# Mutating a minibinder against a Rhodococcus Mce-associated membrane protein

The target is an Mce-associated membrane protein from Rhodococcus.

Target sequence: MAEDVARQALSVAFTWYPATDQSPNDGFVRAREWLTDTLAAQVAIPVTTERGPGMQWGQWATAKAKIVADVMIGCSGCPPDTDTLIHRVATIHQTAITGDNAVPVAPDTTVWVTLTKAGGSWLIDTIRY

Starting binder: NPPRIFKSQKEAERVLKRLLRKHGIELSPKELKAFAVVFRRWRERGMSAEDFVRQHRDALFNQ

Co-folded model of the target and the binder:
Amino acid sequence: MAEDVARQALSVAFTWYPATDQSPNDGFVRAREWLTDTLAAQVAIPVTTERGPGMQWGQWATAKAKIVADVMIGCSGCPPDTDTLIHRVATIHQTAITGDNAVPVAPDTTVWVTLTKAGGSWLIDTIRY
Amino acid sequence: NPPRIFKSQKEAERVLKRLLRKHGIELSPKELKAFAVVFRRWRERGMSAEDFVRQHRDALFNQ
Repeated sequence: MAEDVARQALSVAFTWYPATDQSPNDGFVRAREWLTDTLAAQVAIPVTTERGPGMQWGQWATAKAKIVADVMIGCSGCPPDTDTLIHRVATIHQTAITGDNAVPVAPDTTVWVTLTKAGGSWLIDTIRY
Repeated sequence: NPPRIFKSQKEAERVLKRLLRKHGIELSPKELKAFAVVFRRWRERGMSAEDFVRQHRDALFNQ
């Protein structure tokens, strides 16, 4: 089902290993099988580092943290589903796991996604923040 | 699925350990403790135990 595709893709995309990943883009590379070619090409573009995420990323990398994602799919006010296009809103809650520690990553990320059906498979075509 | 409220973190760890063994996954005691925090929150939201394994498969199976 399309929601399962979105849930799986976003869970993989927002699961990070900062000690070996260079940036969040590496999560989207891992999620590539659930993305249209167009979207996969867009998310492969490196993001310029900012102080906030960049500082925390370094701390996670040093600690060898795993950042895991819980994805909740919903929809309020979305256009009706068609056979080939659906709209969903995802709330992504991440937790940084270091050893026996689990610390919430605040704030949650909200994304608006579209999925399109191509070749009998649903794929994420757009992600908007 | 209805929300599940565990009586303790230890109960959540035991339930998670059993669930993961069913799927061929063995976590260190430290990782089990940390993932049980995530699992506890997951179950409190009414999300199924099987969906937890499916959604977190990448991190659970290790790189």

Every structure and binding outcome here is a computer model's prediction, not a measurement.

## Trial 1: Gln55→Tyr/His56→Met

Gln55→Tyr/His56→Met, in the binder's third helix, is predicted to be very harmful. In the starting design, Gln55 lies against target Arg7 and Ser11 and hydrogen-bonds to the Val71 backbone, while His56 hydrogen-bonds to target Asp70 and the Ala69 backbone. The variant cannot be placed reliably on the target. Losing these polar interactions may be the cause, but neither mutation can be blamed alone.

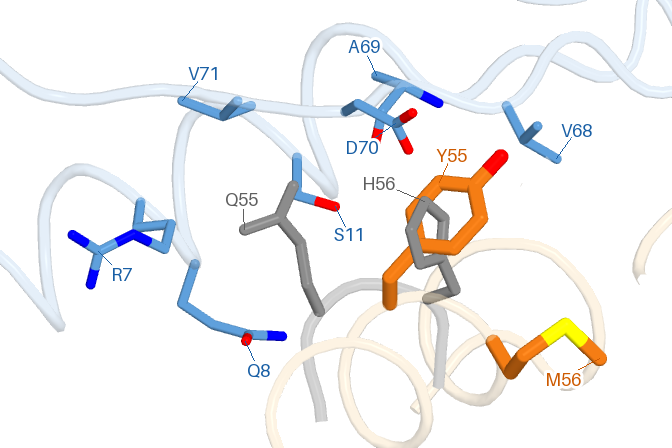
Gln55→Tyr/His56→Met is overlaid on the earlier pose, with old side chains gray, new ones orange, and target residues, including Arg7, Ser11 and Asp70, blue. Each close-up shows one of several predicted models, with close polar atoms joined by dashes; the text goes by what most predictions agree on, which may be fewer bonds.

## Trial 2: Arg41→Glu

Arg41→Glu, in the second helix, is predicted to be harmless. The arginine touches and hydrogen-bonds to target His93, whereas the glutamate sits near the like charge of target Asp70. Tolerance of a charge reversal suggests that the His93 contact contributes little. With no gain, the starting design remains the incumbent, the best so far.

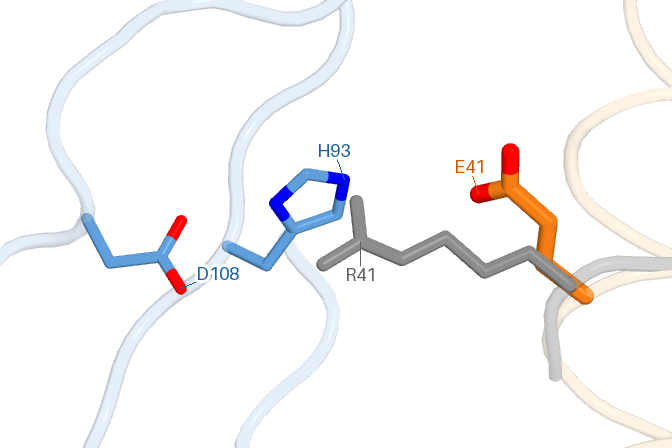
Arg41→Glu is shown with target His93 and Asp108.

## Trial 3: Ala59→Trp

The prediction for Ala59→Trp, in the third helix, is strongly harmful. Alanine's backbone hydrogen-bonds to target Tyr17 and Lys66. Tryptophan spreads over both, plus target Thr15, Val68 and Ile97, but loses the Lys66 bond, and binder Gln55 loses its bond to target Val71. The large ring probably displaces the helix, so touching more residues need not mean a better fit.

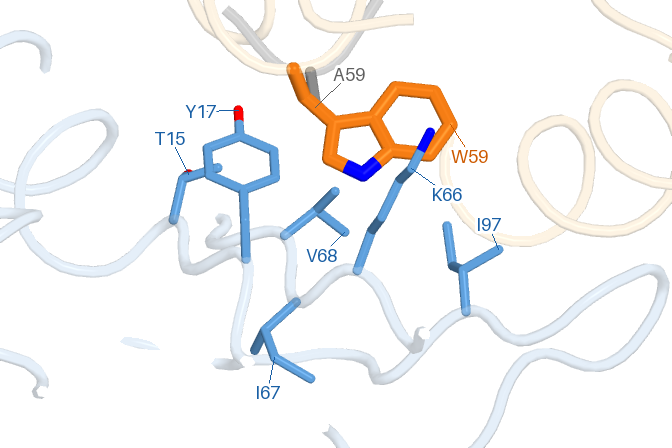
Ala59→Trp appears among target Thr15, Tyr17, Lys66, Val68 and Ile97.

## Trial 4: Glu31→His/Gln55→Glu

Together, Glu31→His/Gln55→Glu are predicted to be harmless, and the incumbent stays. In the second helix, position 31 trades a salt bridge with target Lys66 for contact with Gly99. Position 55 gives up its bond to target Val71 and gains a salt bridge with Arg7. A loss and a gain may cancel, or both may be minor.

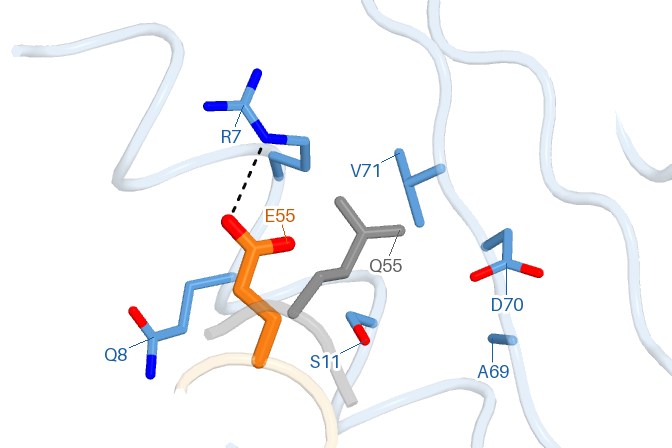
Gln55→Glu is drawn beside target Arg7, Ser11 and Val71.

## Trial 5: Glu31→Gln

Glu31→Gln is modelled as harmless and is not kept. The salt bridge to target Lys66 becomes a hydrogen bond from a neutral amide of similar size, so a negative charge here appears dispensable.

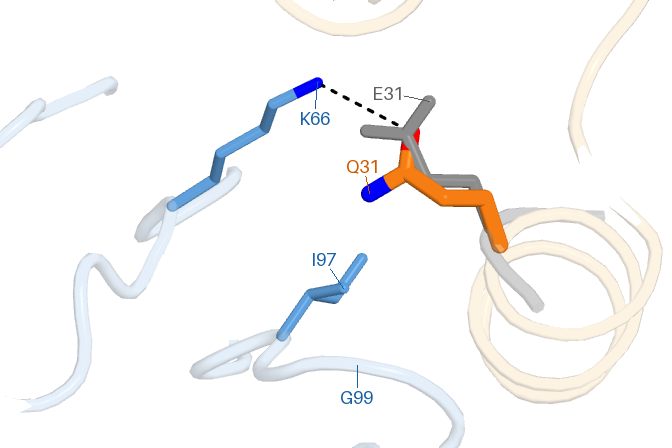
Glu31→Gln is shown near target Lys66, Ile97 and Gly99.

## Trial 6: Ala34→Leu

Ala34→Leu, in the second helix, is predicted to be severely harmful. Alanine's methyl group rests against target Ile97 and Asp100, and with leucine the model finds no dependable binding arrangement. The likely reason is too little room for a branched side chain.

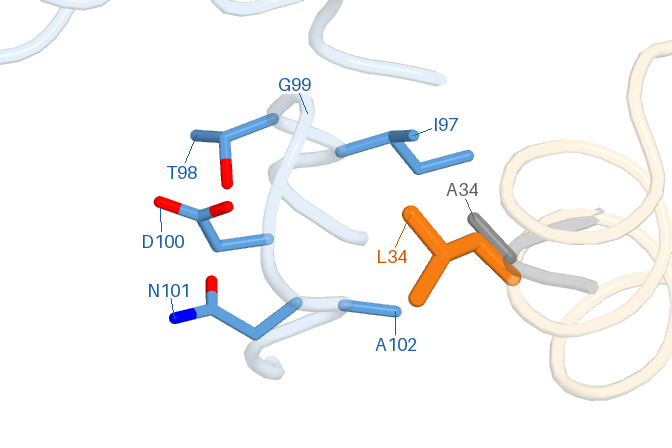
Ala34→Leu is pictured with the target segment from Ile97 to Ala102.

## Trial 7: Asp58→Phe

In the third helix, Asp58→Phe comes out as very harmful in the prediction. Aspartate's side chain hydrogen-bonds to target Tyr17. Phenylalanine leans on target Tyr17 and Arg30 but can hydrogen-bond only through its backbone, and binder Gln55 loses its bonds to target Ser11 and Val71. This site seems to prefer a hydrogen-bond acceptor to a nonpolar ring.

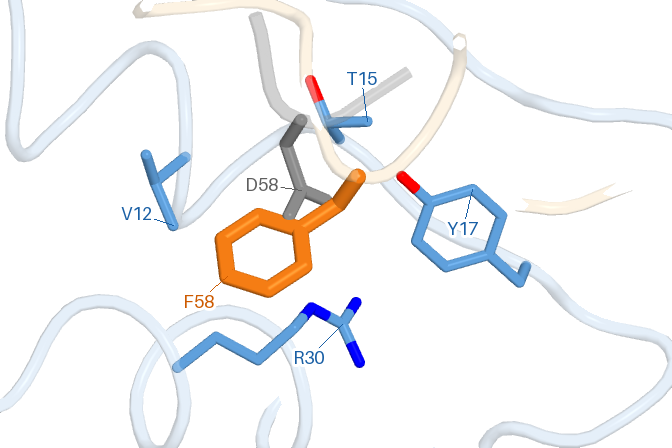
Asp58→Phe appears with target Val12, Thr15, Tyr17 and Arg30.

## Trial 8: Gln55→Asp

Gln55→Asp is predicted to be helpful, and this variant becomes the incumbent. Glutamine's hydrogen bonds to target Ser11 and Val71 give way to a salt bridge with Arg7. Binder Met47 now touches target Arg7, and binder Arg54 touches target Gln8, though it also nears Arg7's like charge. Glutamate made the same salt bridge in trial 4 without a net gain, so aspartate's shorter reach may matter, but the second mutation there clouds the comparison.

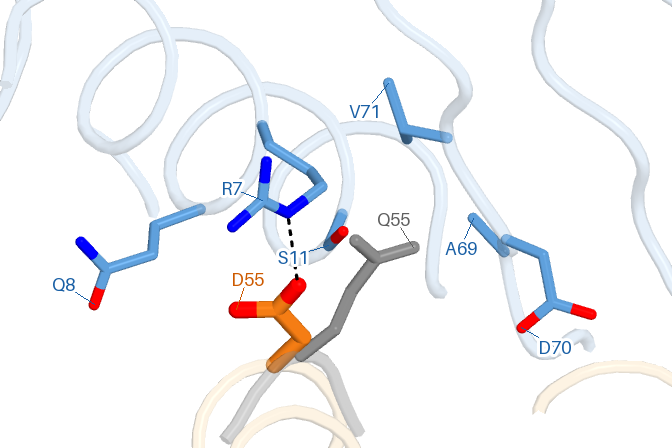
Gln55→Asp is shown with target Arg7, Gln8, Ser11 and Val71.

## Trial 9: Arg4→Val

Arg4→Val, in a loop near the binder's N terminus, is computed to be harmless and is not adopted. Neither side chain contacts the target consistently. Elsewhere, a salt bridge between binder Arg41 and target Asp70 disappears at no evident cost.

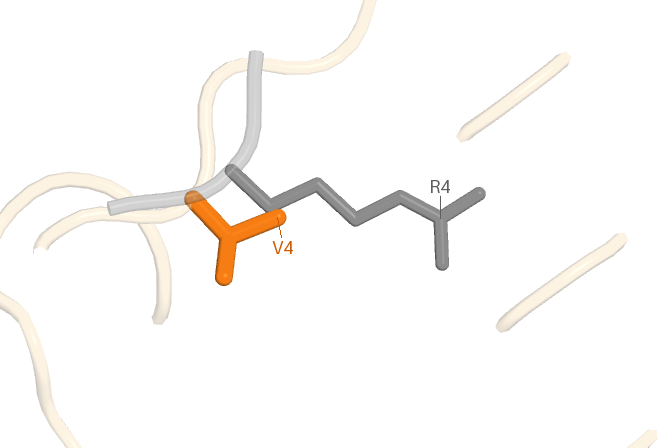
Arg4→Val is shown with no target residue near enough to draw.

## Trial 10: Phe39→Trp

The model rates Phe39→Trp harmless, leaving the incumbent in place. Although this position belongs to the second helix, neither aromatic ring makes lasting contact with the target, which may explain why the extra bulk is tolerated.

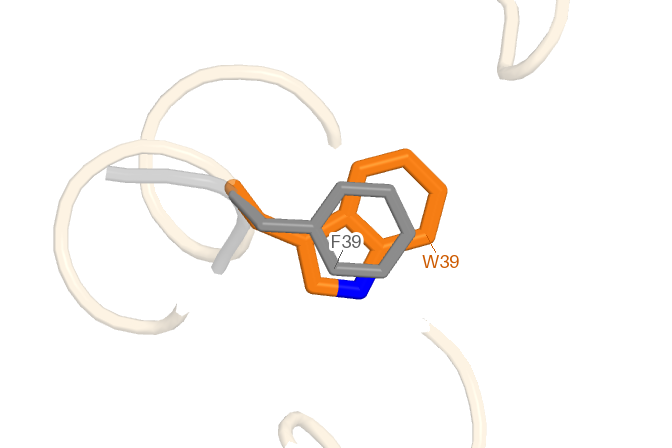
Phe39→Trp is drawn without target residues, as none lies close by.

## Trial 11: Ala34→Lys

Ala34→Lys is predicted to be highly harmful. Lysine still touches target Ile97, reaches Asn101 and hydrogen-bonds to the Gly99 backbone, but leaves Asp100. Binder Lys30 replaces Lys33 as the salt-bridge partner of target Asp100. Since nonpolar leucine and charged lysine both fare badly, size is the likeliest shared problem.

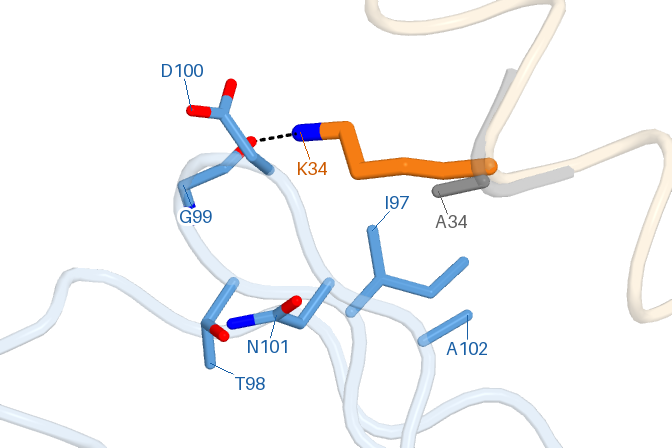
Ala34→Lys appears beside target Ile97, Gly99, Asp100 and Asn101.

## Trial 12: Asp55→Leu

For Asp55→Leu, the predicted effect is harmful. Leucine abandons the salt bridge with target Arg7 and settles against target Gln8, Val12 and Trp34. Binder Glu31 and Lys33 also lose their salt bridges to target Lys66 and Asp100. The new hydrophobic contacts apparently do not repay the lost charge pairs.

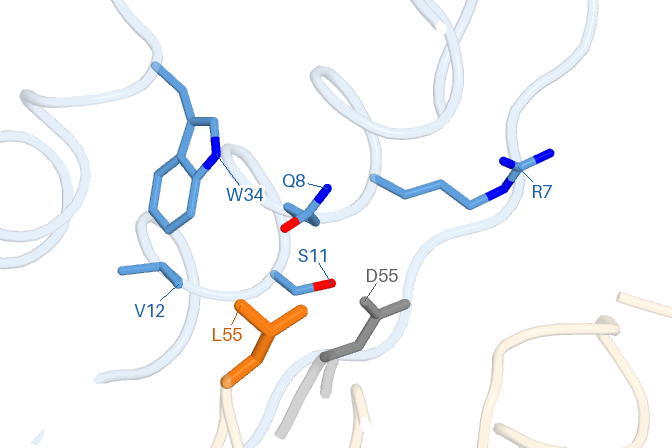
Asp55→Leu is shown among target Arg7, Gln8, Val12 and Trp34.

## Trial 13: Asn62→His

Asn62→His, in the binder's C-terminal loop, is predicted to be helpful and joins Asp55 in the incumbent. Both residues touch target Tyr17 and hydrogen-bond through their backbone to target Lys66, but histidine also rests against that lysine. Its flat ring plausibly adds contact surface while preserving the existing interactions.

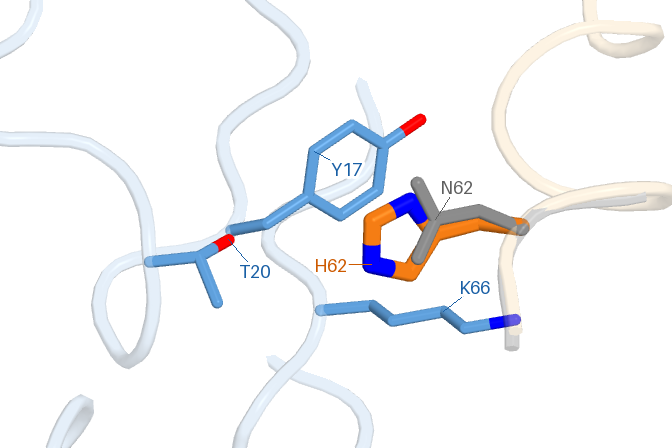
Asn62→His is pictured with target Tyr17, Thr20 and Lys66.

## Trial 14: Ala34→Ser

Ala34→Ser is harmless in the model, and the incumbent keeps alanine. Serine retains the contacts with target Ile97 and Asp100, adds Asn101 and hydrogen-bonds to the Gly99 backbone. Meanwhile, binder Lys33 loses its salt bridge to target Asp100, and binder Arg41 leaves target His93. Tolerance of a small polar residue supports the idea of a size limit.

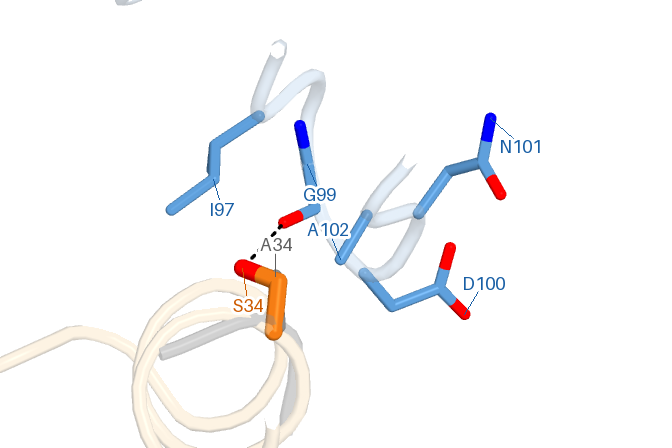
Ala34→Ser is drawn with target Ile97, Gly99, Asp100 and Asn101.

## Trial 15: Phe39→Trp/Phe61→Leu

Phe39→Trp/Phe61→Leu is predicted to be helpful, and both mutations enter the incumbent. Neither position, in the second and third helices respectively, holds a contact with the target before or after. Binder Arg54 gains a hydrogen bond to target Gln8, while binder Arg41 and the Asp58 backbone lose theirs to target His93 and Tyr17. These contacts do not explain the gain. Trp39 alone was neutral on an earlier incumbent, but Leu61 is untested alone, so the credit stays with the pair.

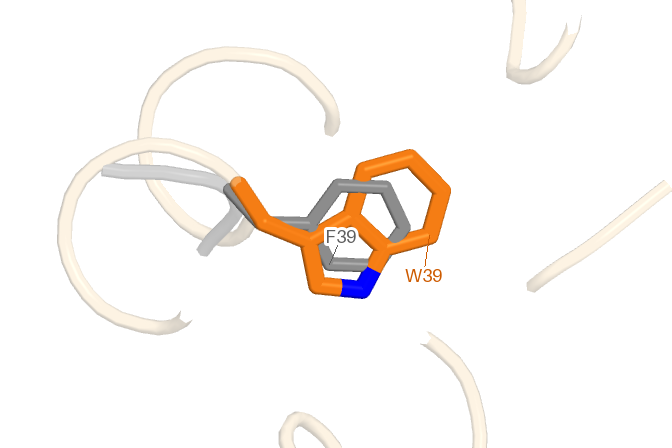
Phe39→Trp is shown with no target residue within drawing range.

## Trial 16: Arg54→His

The prediction for Arg54→His, in the third helix, is harmless, so the incumbent stands. Histidine removes the positive charge near target Arg7, but arginine's side-chain contacts with target Gln8 give way to a hydrogen bond from the binder's backbone. Binder Met47 also parts from target Arg7. Reduced repulsion may balance the lost contacts.

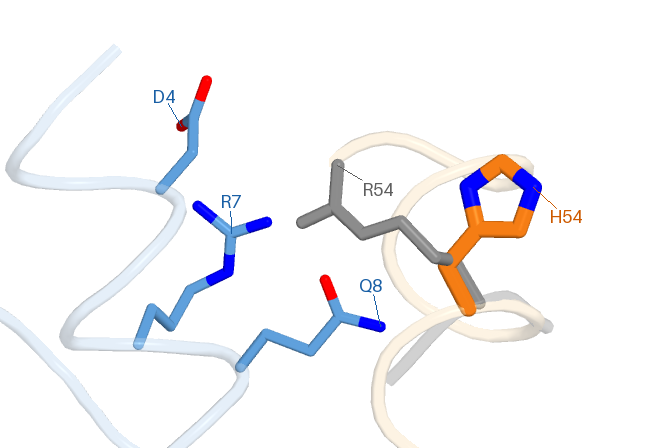
Arg54→His appears near target Asp4, Arg7 and Gln8.

## Trial 17: Asp58→Glu

Asp58→Glu is predicted to be harmless and is not carried forward. Both acids hydrogen-bond to target Tyr17 and form a salt bridge with target Arg30, and the longer glutamate also lies against Tyr17. Set beside phenylalanine in trial 7, this suggests that the carboxylate matters more than its exact reach.

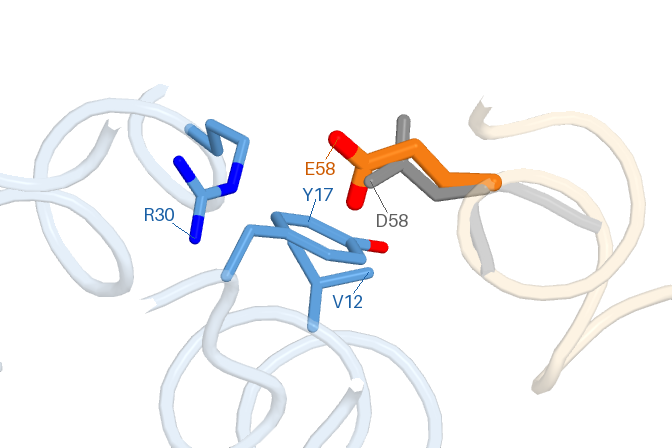
Asp58→Glu is shown with target Val12, Tyr17 and Arg30.

## The overall best design

The best design comes from trial 15 and carries Phe39→Trp/Gln55→Asp/Phe61→Leu/Asn62→His. Its predicted binding is far better than that of the start, and its interface is modelled with confidence.

Final binder: NPPRIFKSQKEAERVLKRLLRKHGIELSPKELKAFAVVWRRWRERGMSAEDFVRDHRDALLHQ

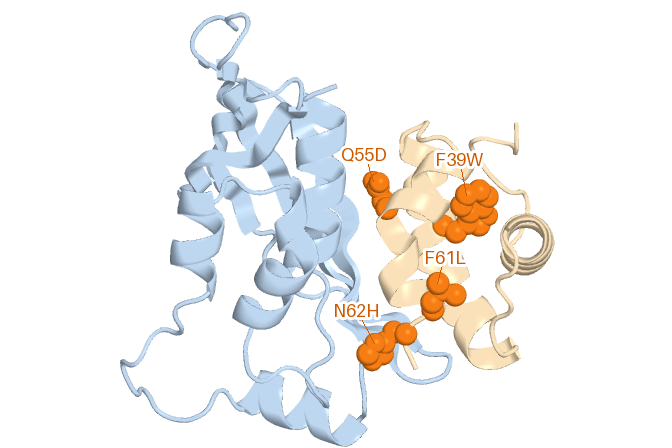
The whole final complex shows the target in pale blue and the binder in pale orange, with side chains that differ from the start as orange spheres.

## What this target wants from a binder

The predictions favor an interface carried by the binder's second and third helices. On the second, position 34 needs a small side chain, alanine or serine, against target Ile97 and Asp100. Binder Phe35, Val37 and Val38 supply nonpolar contacts with target Val68, Thr95, Ile97 and Ala102, although no trial tests them.

On the third helix, the predictions favor aspartate at 55 beside target Arg7, a contact the final model shows as packing rather than a salt bridge. They also favor either acid at 58, facing target Tyr17 and Arg30, and alanine at 59, whose backbone bonds to target Tyr17 and Lys66. Binder His56 keeps its hydrogen bonds to target Ala69 and Asp70 but is never varied alone. Histidine suits loop position 62, and Trp39 with Leu61 helps as a pair without steady target contact.

Binder positions 4, 31, 41 and 54 tolerate the substitutions tried. The changes the predictions advise against are bulky side chains at 34 or 59, hydrophobic replacements for the acids at 55 or 58, and Tyr55 combined with Met56.